# Design review: a minibinder for a spider Pre-C2HC domain protein

## The starting design

The target was a Pre-C2HC domain-containing protein from Araneus ventricosus, and the binder was a helical miniprotein of 75 residues.

Target sequence: MPGKRHPSIILYDLPNTITDQEVQEALRTYTEDGENLRTRFKLKGRKPDTSHWVMEAPRQHFLQLKRFRKIAVNWNMFQIKEFFHVKRCQFCQAFSHTRQNCKYTVPNCGICADRHSTSYCRSNFQLCINCEESNRNSGTNHNIRHRATDLSCPCYKKEIKAYKKTRDYL

Starting binder: QNFAERFFRLLRRIGFSDGEARRVVRDLMDGRMTQEDMVDLIVDIEDRFGPRALDRMNDFMRDNPRYFSKFFDFQ

A model of the two together, with the target as the first chain:
């Protein structure tokens, strides 16, 4: 029986000088019950000397935080979003397995779906291998002219819905 | 004693199969893990083996920044 976990939030590009206590104090100004949120892990941020904080947000905290696009920490504003994680094989782009479990020996490009590594792509056009295969194998009629990594990809959105079913929003 | 052996033993202790653990260690040592691959791994650890397993992984990564600091930040 799959156990449901709480949803998570992500705070983007917090300076590495910001402490856990400072983040928790800031979050408490947006929530009512005063309890700390569990920090799951921190990713290296997009800006130098920053981190993204991925934190567990039980239902009440999640509802209180979900409505904001940014939150204030130490008088600076930082982006806040729900954290979604969709496993996608970096070699063949499939959502069914991770790179470590990929059975293929020739990659599928995440930009153009041709048989080369995404990092070496020189294509001028975009084609999503997942939407193309969905149309062929499952009878869908998705527009295929986008990157496999696009957030608007219908196959990606289906995986986001599957992720949400594993989370306890109640 | 070496990093690869310590990481393999951690993954086995967390609950990965012998094959899974060997593939993860090999990919990391060969420089084939992207940040996305590492996030896949640590989310998988928590989903399959629970938050205490993730804490063990986080502690291990914090203790071995030479190998993990390009993906994650530790404080």
């Amino acid at each position: 029986m799959p156990g449901k976990r709480h949803p998570s939030i992500i705070l983007y590009d917090l300076p590495n000088t910001i402490t856990d206590q400072e983040v928790q104090e800031a979050l408490r100004t947006y929530t009512e019950d005063g309890e700390n949120l569990r920090t799951r892990f921190k990713l290296k941020g997009r800006k130098p000397d920053t981190s993204h904080w991925v934190m567990e947000a039980p239902r009440q905290h999640f509802l209180q935080l979900k409505r904001f696009r940014k939150i204030a920490v130490n008088w600076n504003m930082f982006q806040i979003k729900e954290f979604f994680h969709v496993k996608r094989c970096q070699f063949c782009q499939a959502f069914s397995h991770t790179r470590q479990n990929c059975k293929y020996t020739v990659p599928n490009c995440g930009i153009c779906a041709d048989r080369h590594s995404t990092s070496y792509c020189r294509s001028n056009f975009q084609l999503c291998i997942n939407c193309e295969e969905s149309n062929r194998n499952s009878g869908t009629n998705h527009n295929i002219r986008h990157r496999a990594t696009d957030l608007s990809c219908p196959c990606y959105k289906k995986e986001i819905k599957a992720y949400k079913k594993t989370r306890d929003y109640l | 004693q070496n990093f690869a052996e310590r990481f393999f033993r951690l993954l086995r202790r967390i609950g990965f199969s012998d094959g899974e653990a060997r593939r993860v260690v090999r990919d990391l040592m060969d420089g084939r893990m992207t940040q996305e691959d590492m996030v896949d791994l640590i989310v998988d650890i928590e989903d399959r083996f629970g938050p205490r397993a993730l804490d063990r992984m986080n502690d291990f990564m914090r203790d071995n920044p030479r190998y993990f600091s390009k993906f994650f930040d530790f404080q």

All structures, gains, losses and ties described here were computed, not measured.

The binder's helix 3 laid Val39, Ile42 and Val43 on a target patch formed by Phe41, Leu43 and His85. Nearby, binder Glu46 and Asp55 met target Arg38, with Glu46 also reaching Arg40, and binder Asp44 paired with target Lys87. Binder Phe71 and Asp73 made backbone hydrogen bonds to the target strand at Lys44 and Lys42, while helix 2 rested on target Gln100.

Each mutant was built on and compared with the template, the best design so far. Mutations always refer to the binder.

## Helix 3 and its basic neighbours

The predicted effect of I42L+F71W on affinity was neutral, so the template stayed. Leu42 packed on target Phe41 as isoleucine had. Trp71 kept the bond to target Lys44, a backbone interaction that needs no particular side chain.

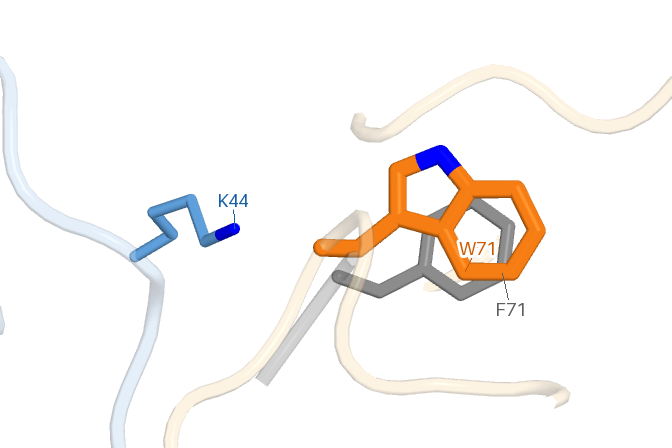
F71W beside target Lys44, with the old side chain gray, the new one orange and target residues blue. In every panel, a dashed line is a polar contact in that particular model; the text counts only contacts that most of the models share.

Binding was modelled for D44E+E46D, and the pair hurt it. Both helix 3 positions stayed acidic, but the longer Glu44 lost target Lys87. The shorter Asp46 kept its salt bridges to target Arg38 and Arg40 and added Arg5. Preserving charge was not enough, which suggested that reach mattered too.

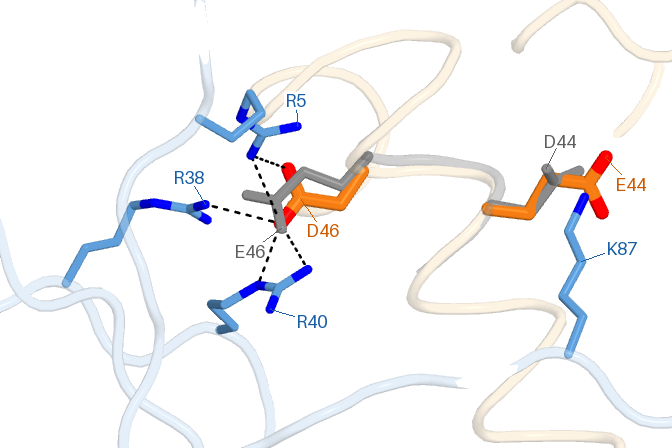
E46D and D44E with target Arg5, Arg38, Arg40 and Lys87.

Following D47W+F72Y, predicted binding was reduced. Trp47 traded a salt bridge with target Arg167 for packing on Arg5 and Thr166. In the tail, Tyr72 touched target Lys42 as well as Leu43, but binder Asp73 lost its backbone bond to Lys42. The added packing apparently did not repay these losses.

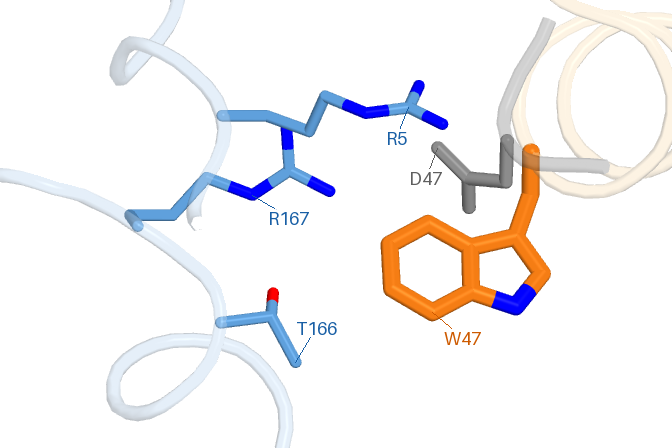
D47W with target Arg5, Thr166 and Arg167.

The call for E46Q+P51E was that predicted binding went down. Gln46 replaced its salt bridges with hydrogen bonds to target Arg40 and Glu56. On helix 4, Glu51 paired with target Arg5 and Arg38 but also lay near the like-charged Glu56. Moving the acid may have served this arginine cluster less well.

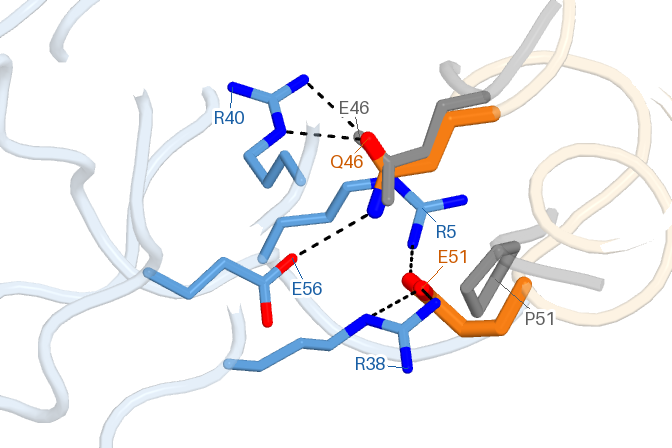
E46Q and P51E with target Arg5, Arg38, Arg40 and Glu56.

D47G+K70Q left the binder's modelled hold looser than the template's. Gly47 gave up the salt bridge to target Arg167, and glycine also tends to destabilize helices. Position 70, on helix 5, only grazed target Lys44 before and after.

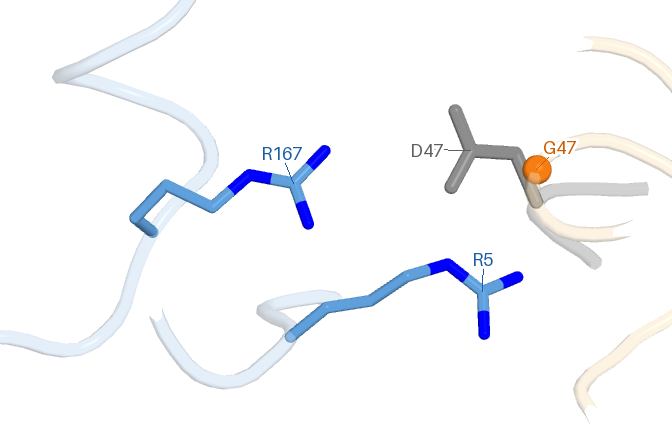
D47G with target Arg5 and Arg167.

## The strand edge and helix 4

For I42F+D73G, the expected effect on affinity was beneficial, and this mutant became the template. Phe42 still packed on target Phe41. Gly73 shed the aspartate's contacts with target Lys44 and Ser51 but kept the backbone bond to Lys42, and binder Gln75 found the backbone of target Ile18. A more flexible tail may have settled better, although the two mutations were not separated.

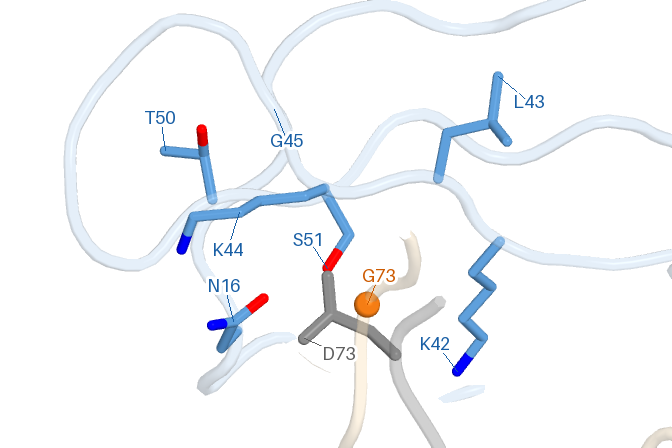
D73G with target residues including Asn16, Lys42, Lys44 and Ser51.

T34Q+S69Q, when evaluated, hurt predicted binding. Loop residue 34 lost a faint touch on target Gln90, and residue 69 remained marginal to target Lys44. Any cost was probably indirect, since binder Phe72 came off target Leu43 and Gly73 lost its bond to the strand.

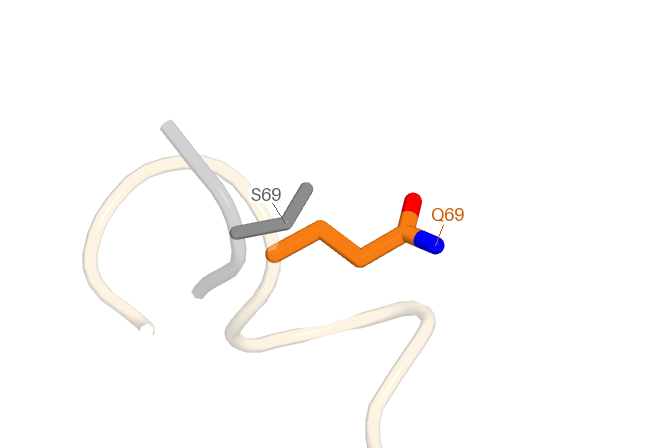
S69Q, with no target residue close enough to be drawn.

After P51D+N58Q, computed binding was sharply reduced. Asp51 formed salt bridges with target Arg5 and Arg38, while Gln58 kept the hydrogen bond to the Arg40 backbone and added packing on Phe41. However, binder Val43 left target Phe41 and Gly73 again lost its strand bond, suggesting that these helix 4 changes shifted the wider fit.

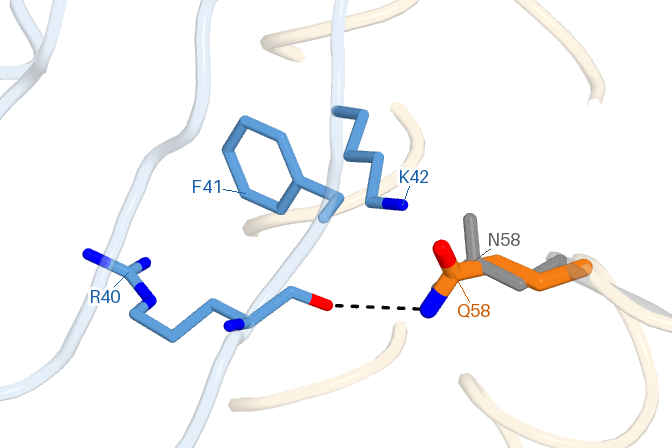
N58Q with target Arg40, Phe41 and Lys42.

For E20S+E46Q, the prediction was a steep drop in binding. Residue 20, on helix 2, had only brushed target Asn101 and now had no steady partner. Gln46 again exchanged salt bridges to target Arg38 and Arg40 for neutral contacts. Both mutants containing E46Q fared worse, pointing to the charge without isolating it.

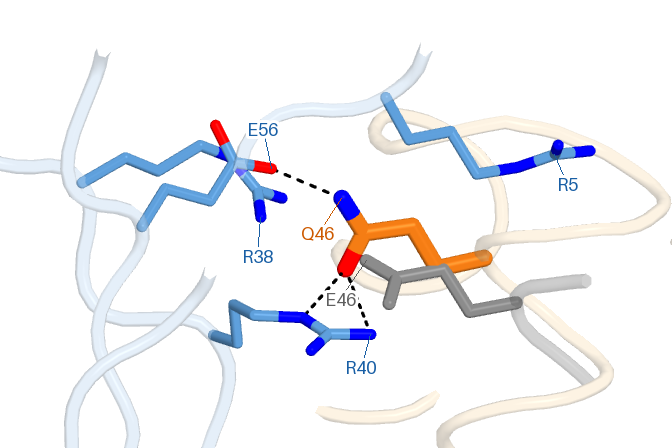
E46Q with target Arg5, Arg38, Arg40 and Glu56.

## The His85 loop and the hydrophobic patch

D40N+P51N tightened the predicted hold and was carried forward. On helix 3, Asn40 kept the contacts with target His85 and Lys87, adding packing on Thr98 and a hydrogen bond to the Arg88 backbone. Unlike a carboxylate, an amide can donate such bonds as well as accept them. Asn51 retained the backbone bond to target Arg38 that Pro51 made in the template, packed against that residue and hydrogen-bonded to Arg5. Either mutation could have supplied the gain.

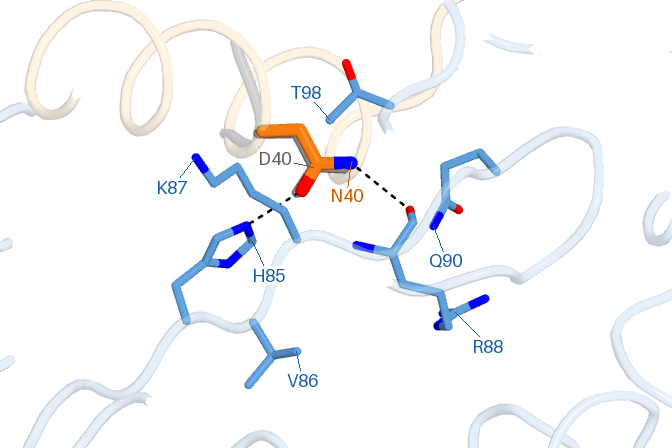
D40N with target His85, Val86, Lys87, Arg88, Gln90 and Thr98.

The computed effect of F42L+F74L on affinity was beneficial, making this the new template. Leu42 continued to pack on target Phe41, while Leu74 lost faint contacts with target Asn16 and Ser51. Binder Gln75 switched from target Ile18 to a backbone bond with Lys42. Leucine at 42 had earlier been part of a tie, so the benefit may have depended on the reshaped tail.

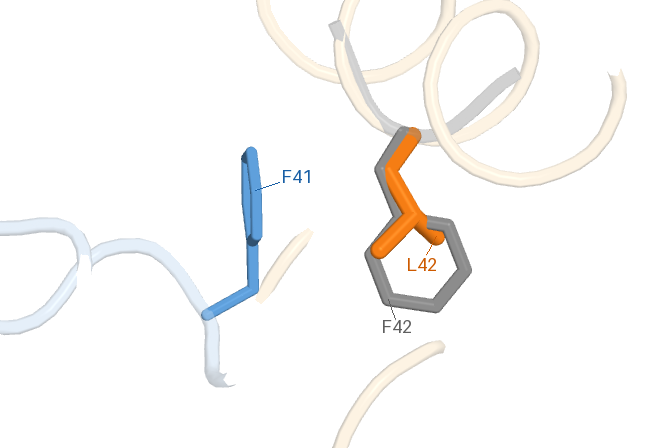
F42L against target Phe41.

Modelling indicated that K70Y+F72W hurt binding badly. Tyr70 remained peripheral, and Trp72 packed on target Lys42 and Leu43 as phenylalanine had. Yet binder Gly73 and Gln75 both lost their backbone bonds to target Lys42. As with tyrosine at 72, a larger ring may have displaced the tail.

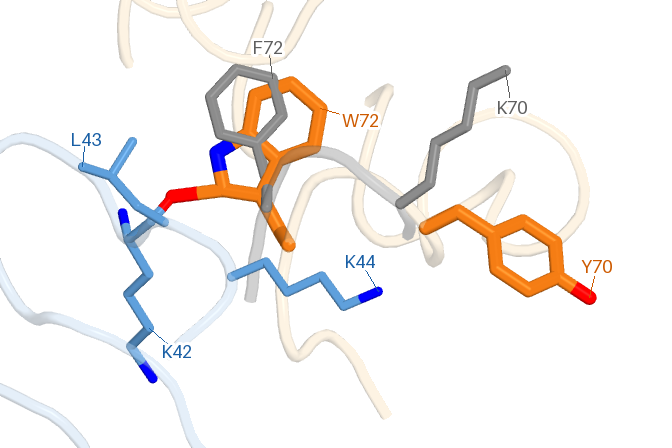
F72W and K70Y with target Lys42, Leu43 and Lys44.

## The arginine cluster and the rim

With E46Y+L54Q, predicted binding was greatly reduced. Tyr46 packed among target Arg5, Arg40 and Glu56 and hydrogen-bonded to the last, but gave up the salt bridges to Arg5 and Arg40. Gln54 still lay on target Arg40, although a polar amide probably suited the arginine's aliphatic stem less well than leucine.

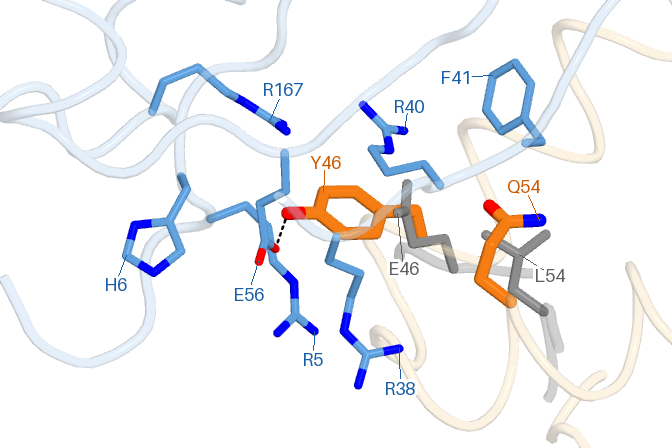
E46Y and L54Q with target residues including Arg5, Arg38, Arg40 and Glu56.

The computed call for L54R+F71L put binding far down. Arg54 gained a hydrogen bond to the target Arg40 backbone but brought positive charge close to Arg5, Arg38 and Arg40. Leu71 preserved the backbone bond to target Lys44. Repulsion was a plausible cause, as was the loss of a hydrophobic residue at 54, which the glutamine mutant shared.

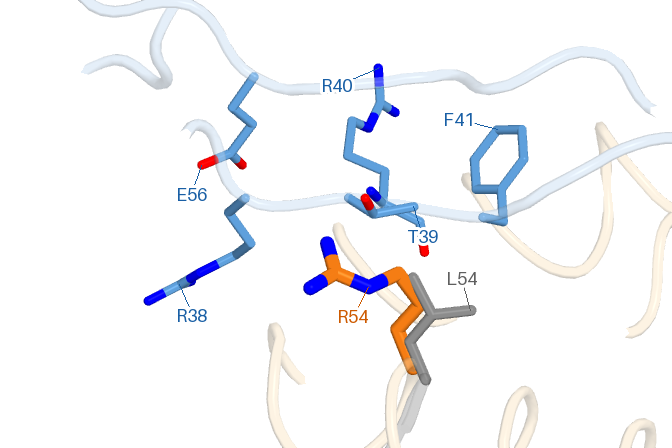
L54R with target residues including Arg38, Arg40 and Glu56.

F16M+L41M left the expected hold about as it was, and neither mutation was kept. Loop residue Phe16 and helix 3 residue Leu41 had only skirted target Gln100, and neither methionine made a steady contact. This fitted a minor role at the interface for both.

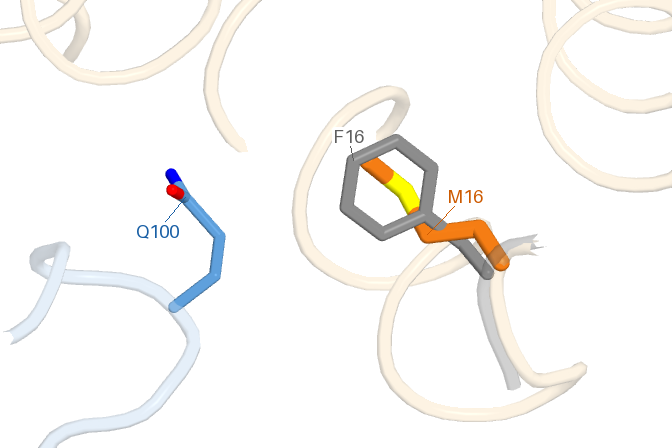
F16M near target Gln100.

For N40Y+D44W, the modelled effect on affinity was detrimental. Tyr40 still packed on target His85, Lys87 and Thr98 but lost the hydrogen bonds to His85 and Arg88. Trp44 lost the salt bridge to target Lys87 and found no replacement. This polar loop seemed to reward polar partners over bulk.

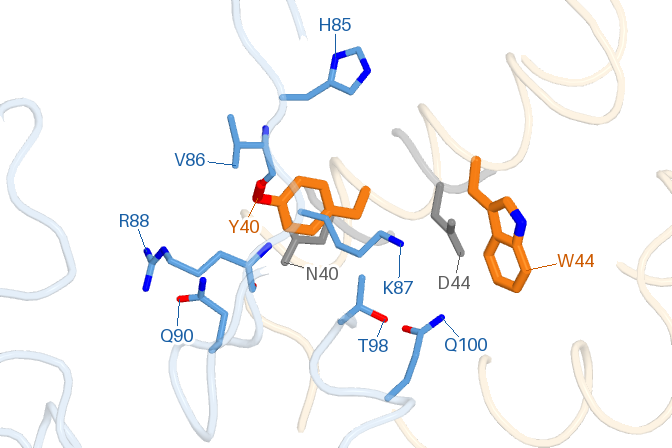
N40Y and D44W with target residues including His85, Lys87, Arg88 and Thr98.

Evaluation of R32S+K70A predicted a large loss of binding. Ser32, in a loop, removed a like-charge approach to target Arg99, and Ala70 stayed marginal to target Lys44. These local changes did not explain the result, although elsewhere binder Asp37 stopped packing on target Arg99 and Gly73 lost its strand bond.

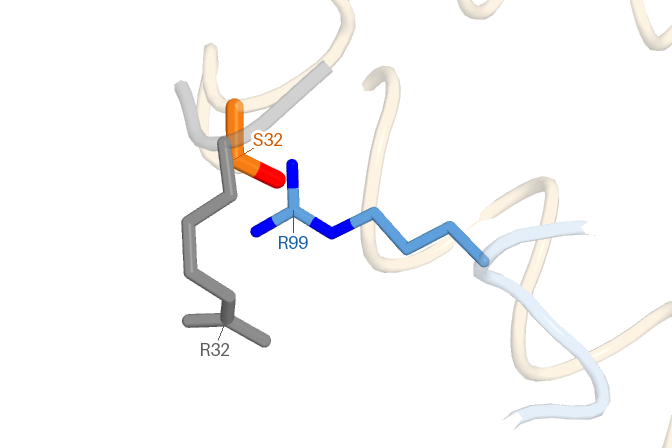
R32S near target Arg99.

## What the target wants

The best design carried D40N+I42L+P51N+D73G+F74L. It was predicted to bind far better than the start, with a confidently modelled interface.

Final binder: QNFAERFFRLLRRIGFSDGEARRVVRDLMDGRMTQEDMVNLLVDIEDRFGNRALDRMNDFMRDNPRYFSKFFGLQ

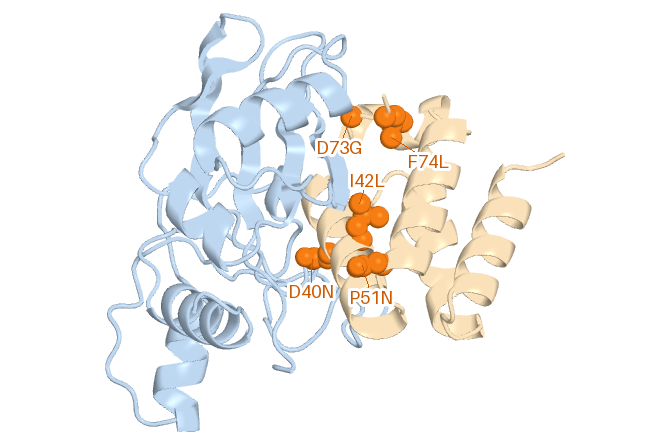
The final complex, with the target pale blue, the binder pale orange and side chains that differ from the start as orange spheres.

The predictions favored a hydrophobic centre, with binder Val39, Leu42 and Val43 on target Phe41 and the valines also on His85. Around it they favored acids: binder Glu46 for target Arg5 and Arg40, Asp55 for Arg38, Asp44 and Asp47 for Lys87, and Glu36 and Asp37 for Arg88 and Arg99. Small neutral amides suited binder positions 40, 51 and 58, and leucine suited 54. The favored tail ran Phe72, Gly73, Leu74, with binder residues 71, 73 and 75 bonding through their backbones to target Lys44 and Lys42. Helix 2 covered target Gln100 with Arg23 and Val24.

The predictions disfavored replacing or resizing the binder's acids at 44, 46 and 47, adding an acid at 51, putting polar or basic residues at 54, and enlarging residues 40 or 72. Every mutant that replaced binder Lys70 also fared worse, despite its slight contact. Because mutations always came in pairs, these preferences remain inferences. Extra contacts alone were a poor guide, and most mutants that loosened the tail from the target strand were predicted to bind less well.